Student: The target is the Peptidase M41 FtsH extracellular domain-containing protein from Chamaesiphon polymorphus: MTIVTIASACDTTFFQKSDSVTNTLAYPEFIAKVKQKQIEKAGISADRTQALVEAKDGKKTIVKLSPDDSQLINILTENAVDIYVIPVRNFNK

The starting nanobody, numbered sequentially along its chain, is: DVQLQASGGGSVQAGGSLRLSCVASQNIFSKGAAGWYRQVPGSQRERVALIVFDRIVYAGSVEGRFTISRDNAKNSIYLQMNNLKPEDSAVYYCRAEYEGFYWGQGTQVTVSS

The two are predicted to dock like this:
């Protein structure tokens, strides 16, 4: 299996830096997956600009959040997503 | 090494009230999300109330009866439980949700009919 999905020095190939997250997920697709109850957890950055999202199958992705996203918390909680907060610096590592 | 200490549980008759408290060893509740959860033996823990940013969310079964609040000066969150029902009997846990999940020890709430 070609891990070569990523993670080198440039971070265009994630898999070799950390076992956490490499891929991004577009916001509309993220919301669709939340409503289909495919998302288990969402760690929201303290500045509310990003979320670390874990699907029920264990796949982790990063989602950029829009400013003024006042409905996100409601959507997440209505679909049983477990929410926590992550400091901004942990996203930039 | 954040420690959470929950207290305020006890026995009460249906229709009564209890106030749970949870104190953190560090200033963590002002930084992240915080919540109350409950568990009946043999079942999964369920979310009862959550504060995240400026939003408060309740489980439907407790909405209108329970109130979560936060006092950042005391590093504490609270759960005011009014009009208690036997179905509310459970071990109640507080949780801090910042850089992960930190659980308090449970406090037993028992509501007799």
């Amino acid at each position: 299996m070609t891990i070569v999905t990523i993670a080198s020095a440039c971070d265009t190939t994630f898999f070799q830096k950390s076992d956490s997250v490499t891929n991004t997920l577009a916001y509309p697709e993220f919301i669709a997956k939340v409503k289909q109850k495919q998302i288990e957890k969402a760690g929201i950055s303290a500045d509310r600009t990003q979320a670390l999202v874990e699907a029920k199958d264990g796949k982790k992705t990063i989602v950029k959040l829009s400013p003024d996203d006042s409905q996100l918390i409601n959507i997440l909680t209505e679909n049983a997503v477990d929410i926590y907060v992550i400091p901004v610096r942990n996203f930039n590592k | 090494d954040v420690q959470l200490q929950a207290s305020g549980g006890g026995s009460v008759q249906a229709g009564g009230s209890l106030r749970l408290s949870c104190v953190a060893s560090q200033n963590i509740f002002s930084k992240g999300a915080a919540g109350w959860y409950r568990q009946v033996p043999g079942s999964q823990r369920e979310r009862v109330a959550l504060i995240v940013f400026d939003r408060i969310v309740y489980a439907g079964s407790v909405e209108g009866r329970f109130t979560i609040s936060r006092d950042n000066a005391k590093n504490s969150i609270y759960l005011q439980m009014n009009n208690l029902k036997p179905e509310d009997s459970a071990v109640y846990y507080c949780r801090a949700e910042y850089e992960g999940f930190y659980w308090g020890q449970g406090t037993q709430v028992t509501v007799s009919s």

All structures and binding outcomes here come from computation, not experiment.

What does F53Y do in the nanobody's CDR2?

Tutor: Predicted affinity falls sharply. F53 packs against the target's I44, R48 and V85. Tyrosine keeps the first two and hydrogen-bonds to the backbone of S45, but loses V85. The added hydroxyl may be awkward to fit here, even with a partner. The starting design remains our reference.

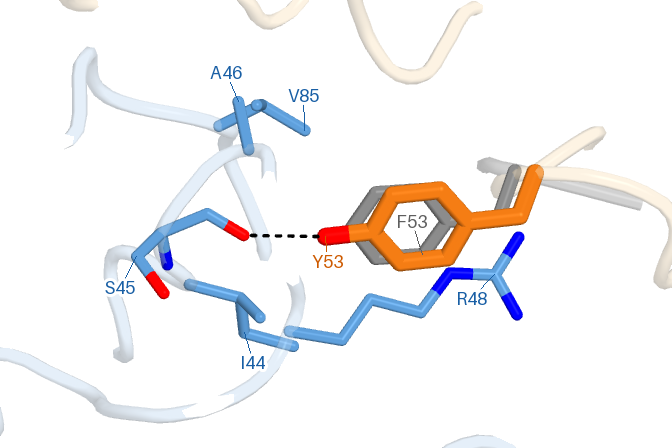
Close-up of F53Y with target I44, R48 and V85, showing the old side chain in gray, the new one in orange and target residues in blue. Here and below, any dashes link polar atoms that lie close in one sampled model; the discussion ignores those that don't recur across predictions.

Student: And L50P, also in CDR2?

Tutor: It brings a large fall in predicted affinity. L50 only grazes the target's T77 and I83, yet the proline variant has no reliable binding pose. Proline restricts the backbone and lacks an amide hydrogen, so it may distort this part of the nanobody.

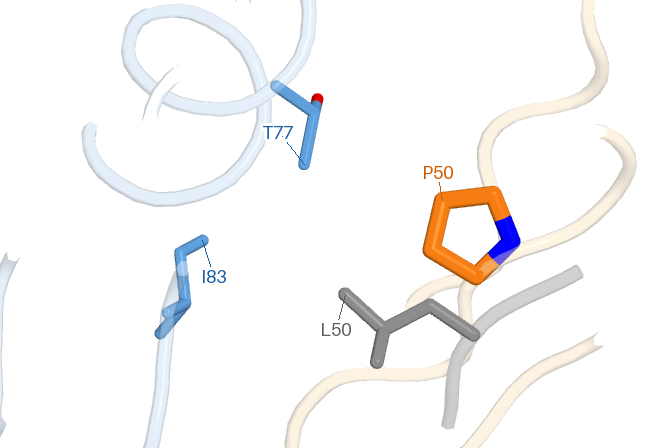
L50P beside target T77 and I83.

Student: What about Y98D in CDR3?

Tutor: Predicted affinity falls a long way. Y98 lies against the target's V85 and P87, while aspartate leaves the placement of the nanobody uncertain. A short, charged group is probably a poor substitute for a ring on those nonpolar residues.

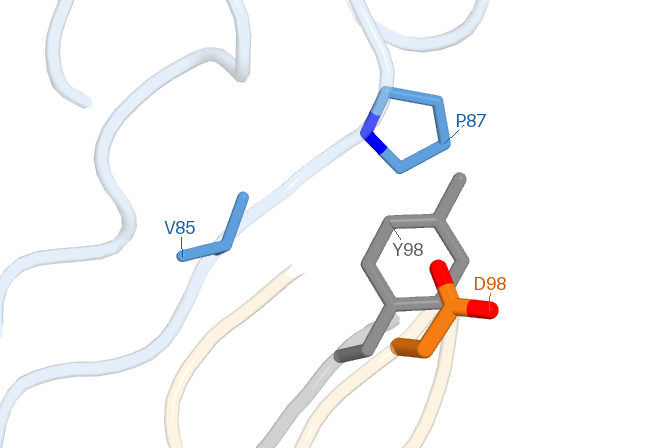
Y98D laid onto the reference pose, with target V85 and P87.

Student: How does F53P fare?

Tutor: Predicted affinity falls steeply, and no dependable pose emerges. Proline presumably cannot span the target's I44, R48 and V85 as phenylalanine does, and it may also bend CDR2.

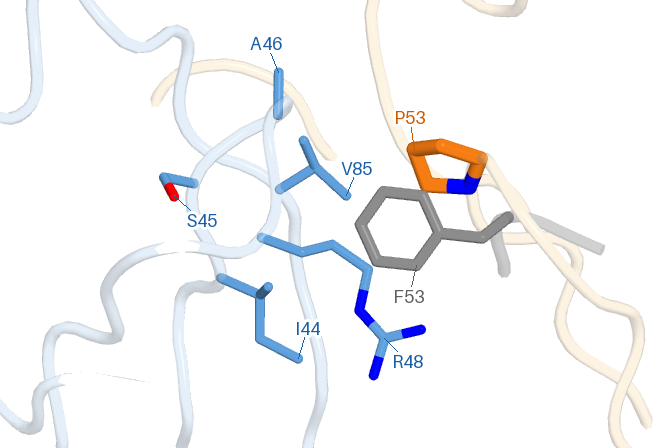
F53P near target I44, R48 and V85.

Student: What happens with E99M in CDR3?

Tutor: Predicted affinity rises, and this variant becomes the reference. Methionine gives up glutamate's salt bridge with the target's R89, but keeps the backbone-to-backbone hydrogen bond with V85 and the packing on P87. Elsewhere, the binder's R55 gains a hydrogen bond to target N74, and its F101 picks up target I83. A flexible, nonpolar chain may suit P87 well enough to outweigh an exposed salt bridge.

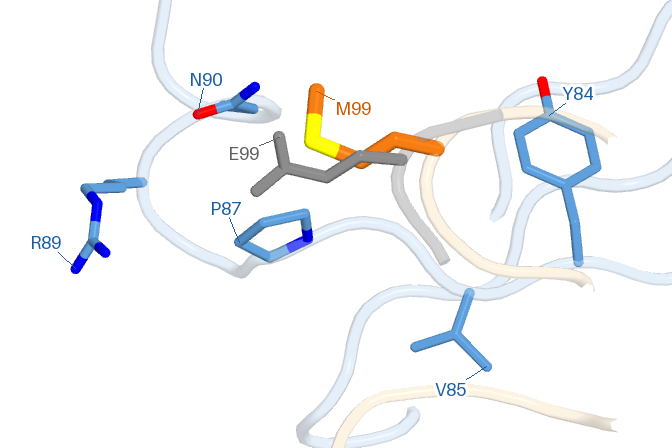
E99M with target V85, P87 and R89.

Student: With M99 in place, what does L50M do?

Tutor: It makes predicted affinity fall. Methionine packs on the target's I83, where leucine only brushes I83 and T77. That closer contact does not explain the loss; perhaps leucine's shape supports CDR2 better.

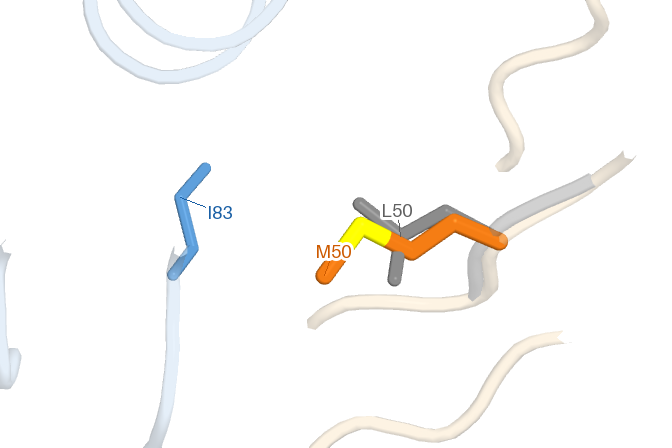
L50M beside target I83, with the old binder laid onto the new pose.

Student: And R95N in CDR3?

Tutor: The fall in predicted affinity is large. R95 forms a salt bridge with the target's D82, and the asparagine variant cannot be placed with confidence. Being shorter and neutral, asparagine cannot supply that charge pair, which probably helps anchor the nanobody.

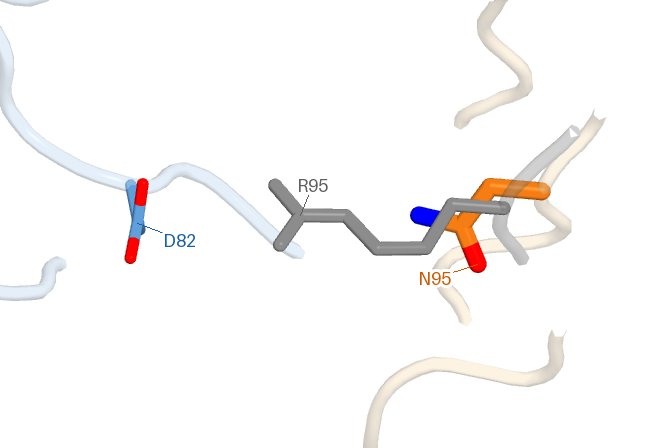
R95N with target D82.

Student: How about Y98V?

Tutor: Predicted affinity falls heavily. Tyrosine's packing on target V85 and P87 gives way to an uncertain pose. Taken with the aspartate variant, this suggests that the position needs the ring's reach and broad face, and that being nonpolar is not enough.

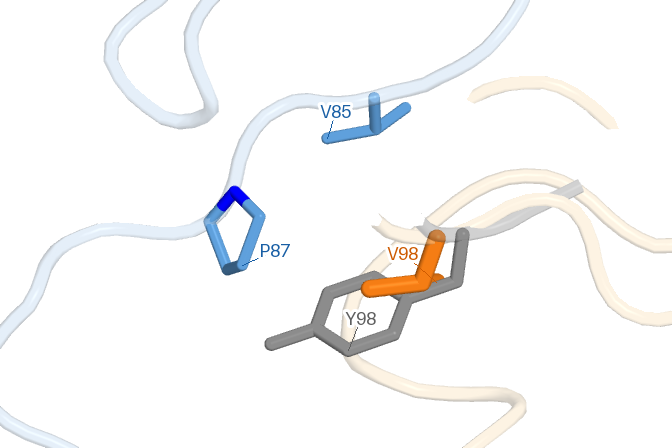
Y98V with target V85 and P87.

Student: What does G32W do in CDR1?

Tutor: Predicted affinity falls sharply. G32 makes only glancing contact with the target's V85, and tryptophan yields no trustworthy pose. There may be no room for so large a ring, or the loop may depend on glycine's flexibility.

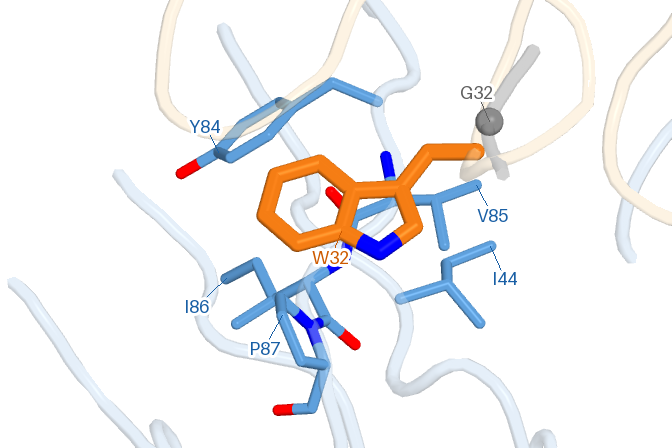
G32W laid onto the reference pose, with target I44 and Y84 through P87.

Student: What comes of M99Y?

Tutor: A steep fall in predicted affinity. Tyrosine retains the backbone bond to target V85 and the packing on P87, and even adds I86, so the contacts do not account for it. A rigid ring may simply fit less comfortably than methionine.

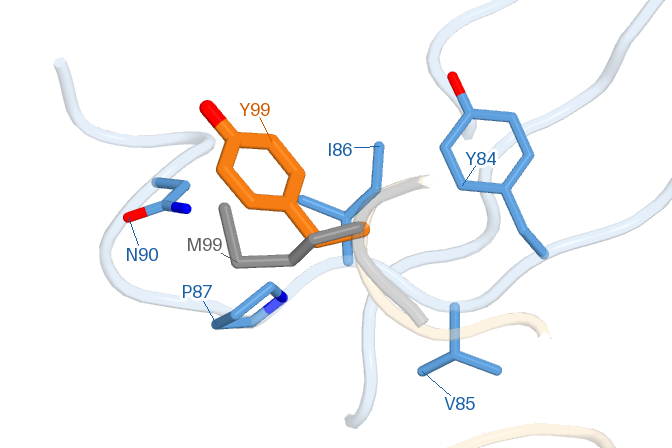
M99Y with target V85, I86 and P87.

Student: And K31I in CDR1?

Tutor: Predicted affinity falls markedly. Lysine and isoleucine both just skim the target's V85, so the contacts offer no explanation. A branched, nonpolar residue might alter the loop's shape.

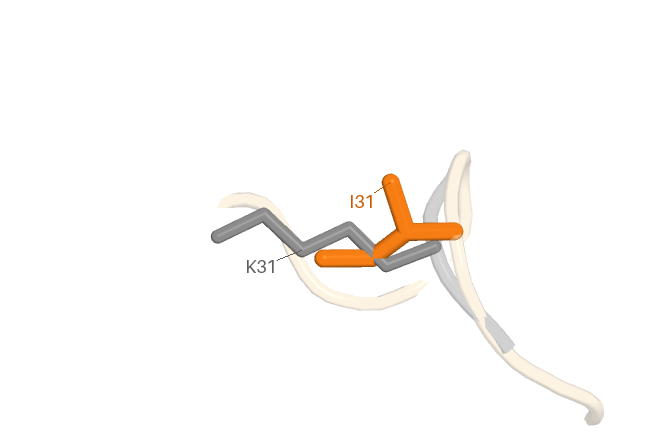
K31I, with no target residue near enough to be drawn.

Student: What does F53Y do now that the reference carries M99?

Tutor: Predicted affinity falls, though less severely than before. Here F53 packs on the target's I44, A46, R48 and V85. Tyrosine keeps all of these and hydrogen-bonds to the backbones of I44 and S45. The loss is not evident from those contacts, but stripping water from the hydroxyl may cost more than the bonds repay.

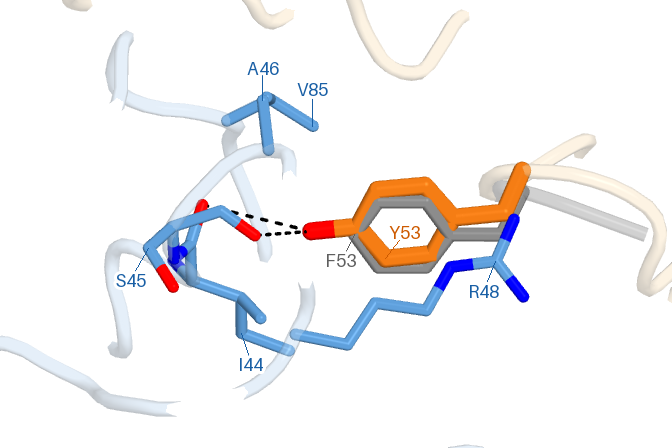
F53Y with target I44, S45, A46, R48 and V85.

Student: What about F53L?

Tutor: Predicted affinity takes a large fall. Leucine still reaches the target's R48 and V85 but loses I44 and A46. It appears too small to fill the space that phenylalanine occupies.

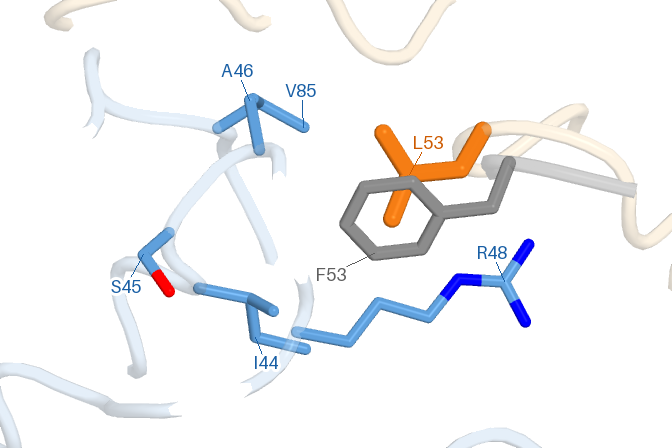
F53L with target I44, A46, R48 and V85.

Student: And F53D?

Tutor: Predicted affinity falls far below the reference, with no convincing pose. Aspartate could in principle pair with the target's R48, but it cannot replace the ring's packing on I44, A46 and V85. All the edits at this position point to a site that prefers a large, wholly nonpolar ring.

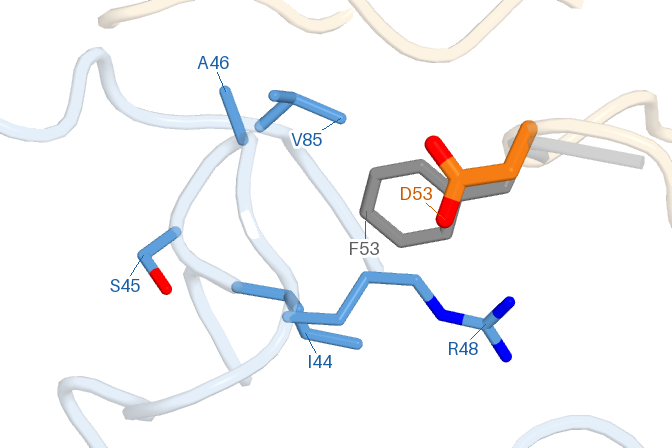
F53D laid onto the reference pose, with target I44, A46, R48 and V85.

Student: How does E97G in CDR3 turn out?

Tutor: Predicted affinity rises, so G97 joins M99 in the reference. Glycine loses glutamate's packing on target Y84 but keeps the backbone bond to V85, and the binder's framework residue R47 gains a hydrogen bond to the backbone of target T77. In the starting design, E97 sits near the target's D82, another negative charge. Removing it may ease repulsion or let the loop settle against the strand.

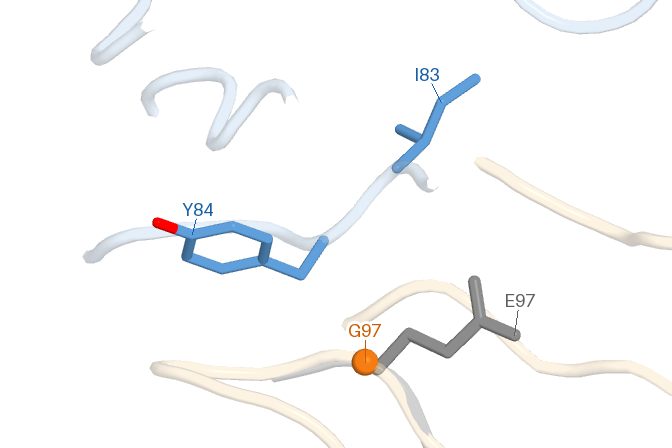
E97G with target I83 and Y84.

Student: What does G100S do, further along CDR3?

Tutor: Predicted affinity stays about level, and the reference keeps glycine. Either residue makes only faint contact with target Y84. The binder's R47 loses its bond to target T77, which suggests that this bond is not decisive.

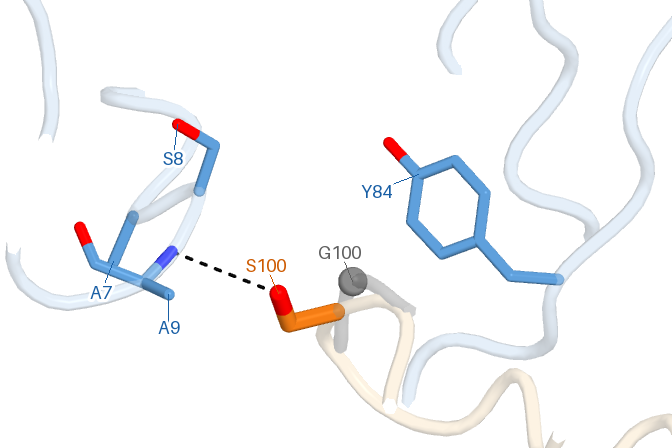
G100S with target A7, S8, A9 and Y84.

Student: And K31D?

Tutor: Predicted affinity is essentially unchanged, so K31 stays. Aspartate, like lysine, scarcely meets target V85, although the pose shifts and the binder's Y98 loses its packing on V85. Given the isoleucine result, being polar may matter more here than the sign of the charge.

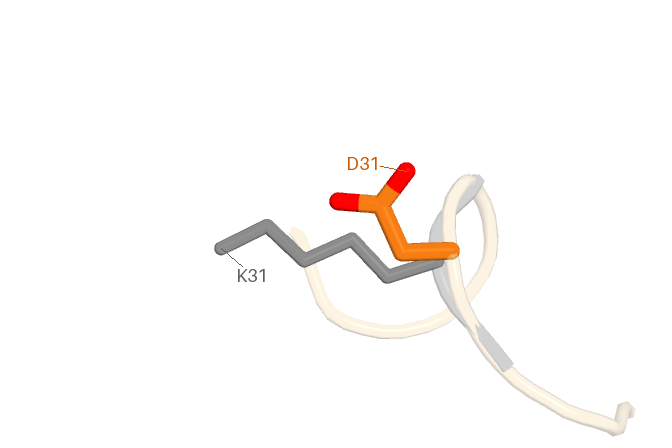
K31D, with no target residue close enough to appear.

Student: What happens with F101I in CDR3?

Tutor: Predicted affinity falls. F101 rests on the target's D82, I83 and Y84; isoleucine trades I83 for K41. The binder's R47 also loses its bond to target T77, and its R55 comes off target I73. The flat ring may seat the whole nanobody better than a branched chain does.

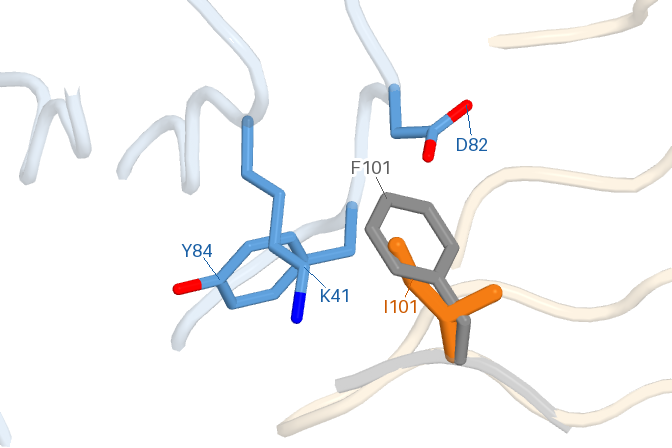
F101I with target K41, D82 and Y84, the old binder laid onto the new pose.

Student: And F101V?

Tutor: Here predicted affinity falls sharply. Valine hardly reaches target D82 and Y84, and a new hydrogen bond from the binder's R95 to the backbone of target I83 does not compensate. From phenylalanine to isoleucine to valine, the trend suggests that covering this strand takes a large side chain.

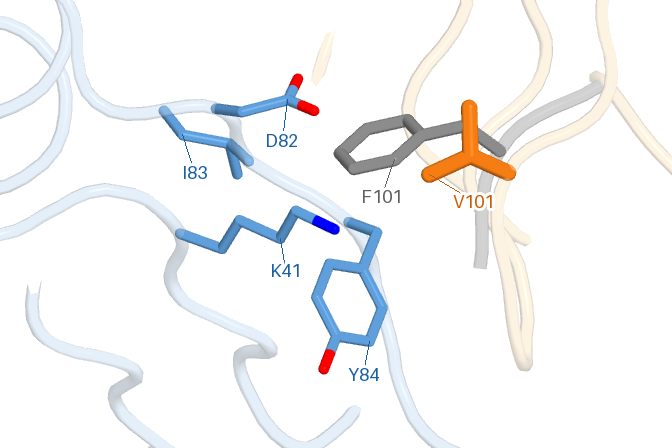
F101V with target K41, D82, I83 and Y84.

Student: Which design is best overall?

Tutor: The one carrying E99M and E97G. Its predicted affinity is far above that of the start, and its interface is modelled with confidence. Its sequence is: DVQLQASGGGSVQAGGSLRLSCVASQNIFSKGAAGWYRQVPGSQRERVALIVFDRIVYAGSVEGRFTISRDNAKNSIYLQMNNLKPEDSAVYYCRAGYMGFYWGQGTQVTVSS

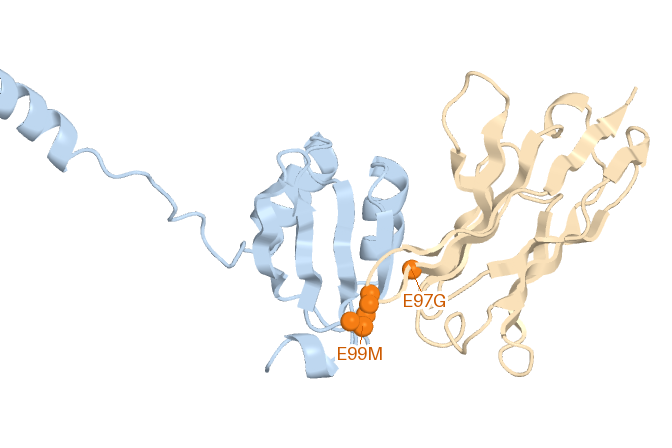
The final complex, with the target in pale blue, the binder in pale orange and the side chains that differ from the start as orange spheres.

Student: So what does this target want from a binder?

Tutor: The predictions favor a CDR3 that lies along the target's stretch from D82 to P87. Binder positions 97 and 99 bond to V85 through their backbones, with glycine preferred at 97 and flexible methionine at 99, packing on P87 and N90. The binder's R95 supplies a positive charge for D82, while its aromatic Y98 covers V85 and P87, and its F101 covers D82 through Y84.

In CDR2, they favor phenylalanine at 53, against target I44, A46, R48 and V85. The binder's D54 pairs with R48, and its R47, V52, R55 and V57 meet the target around S70, I73 and T77, though no edit tests those positions.

They disfavor shrinking the binder's aromatic residues, removing its arginine at 95, tyrosine at 53 or 99, proline at 50 or 53, methionine at 50, isoleucine at 31 and tryptophan at 32. An extra hydrogen bond or packing contact is not, by itself, a sign of higher predicted affinity.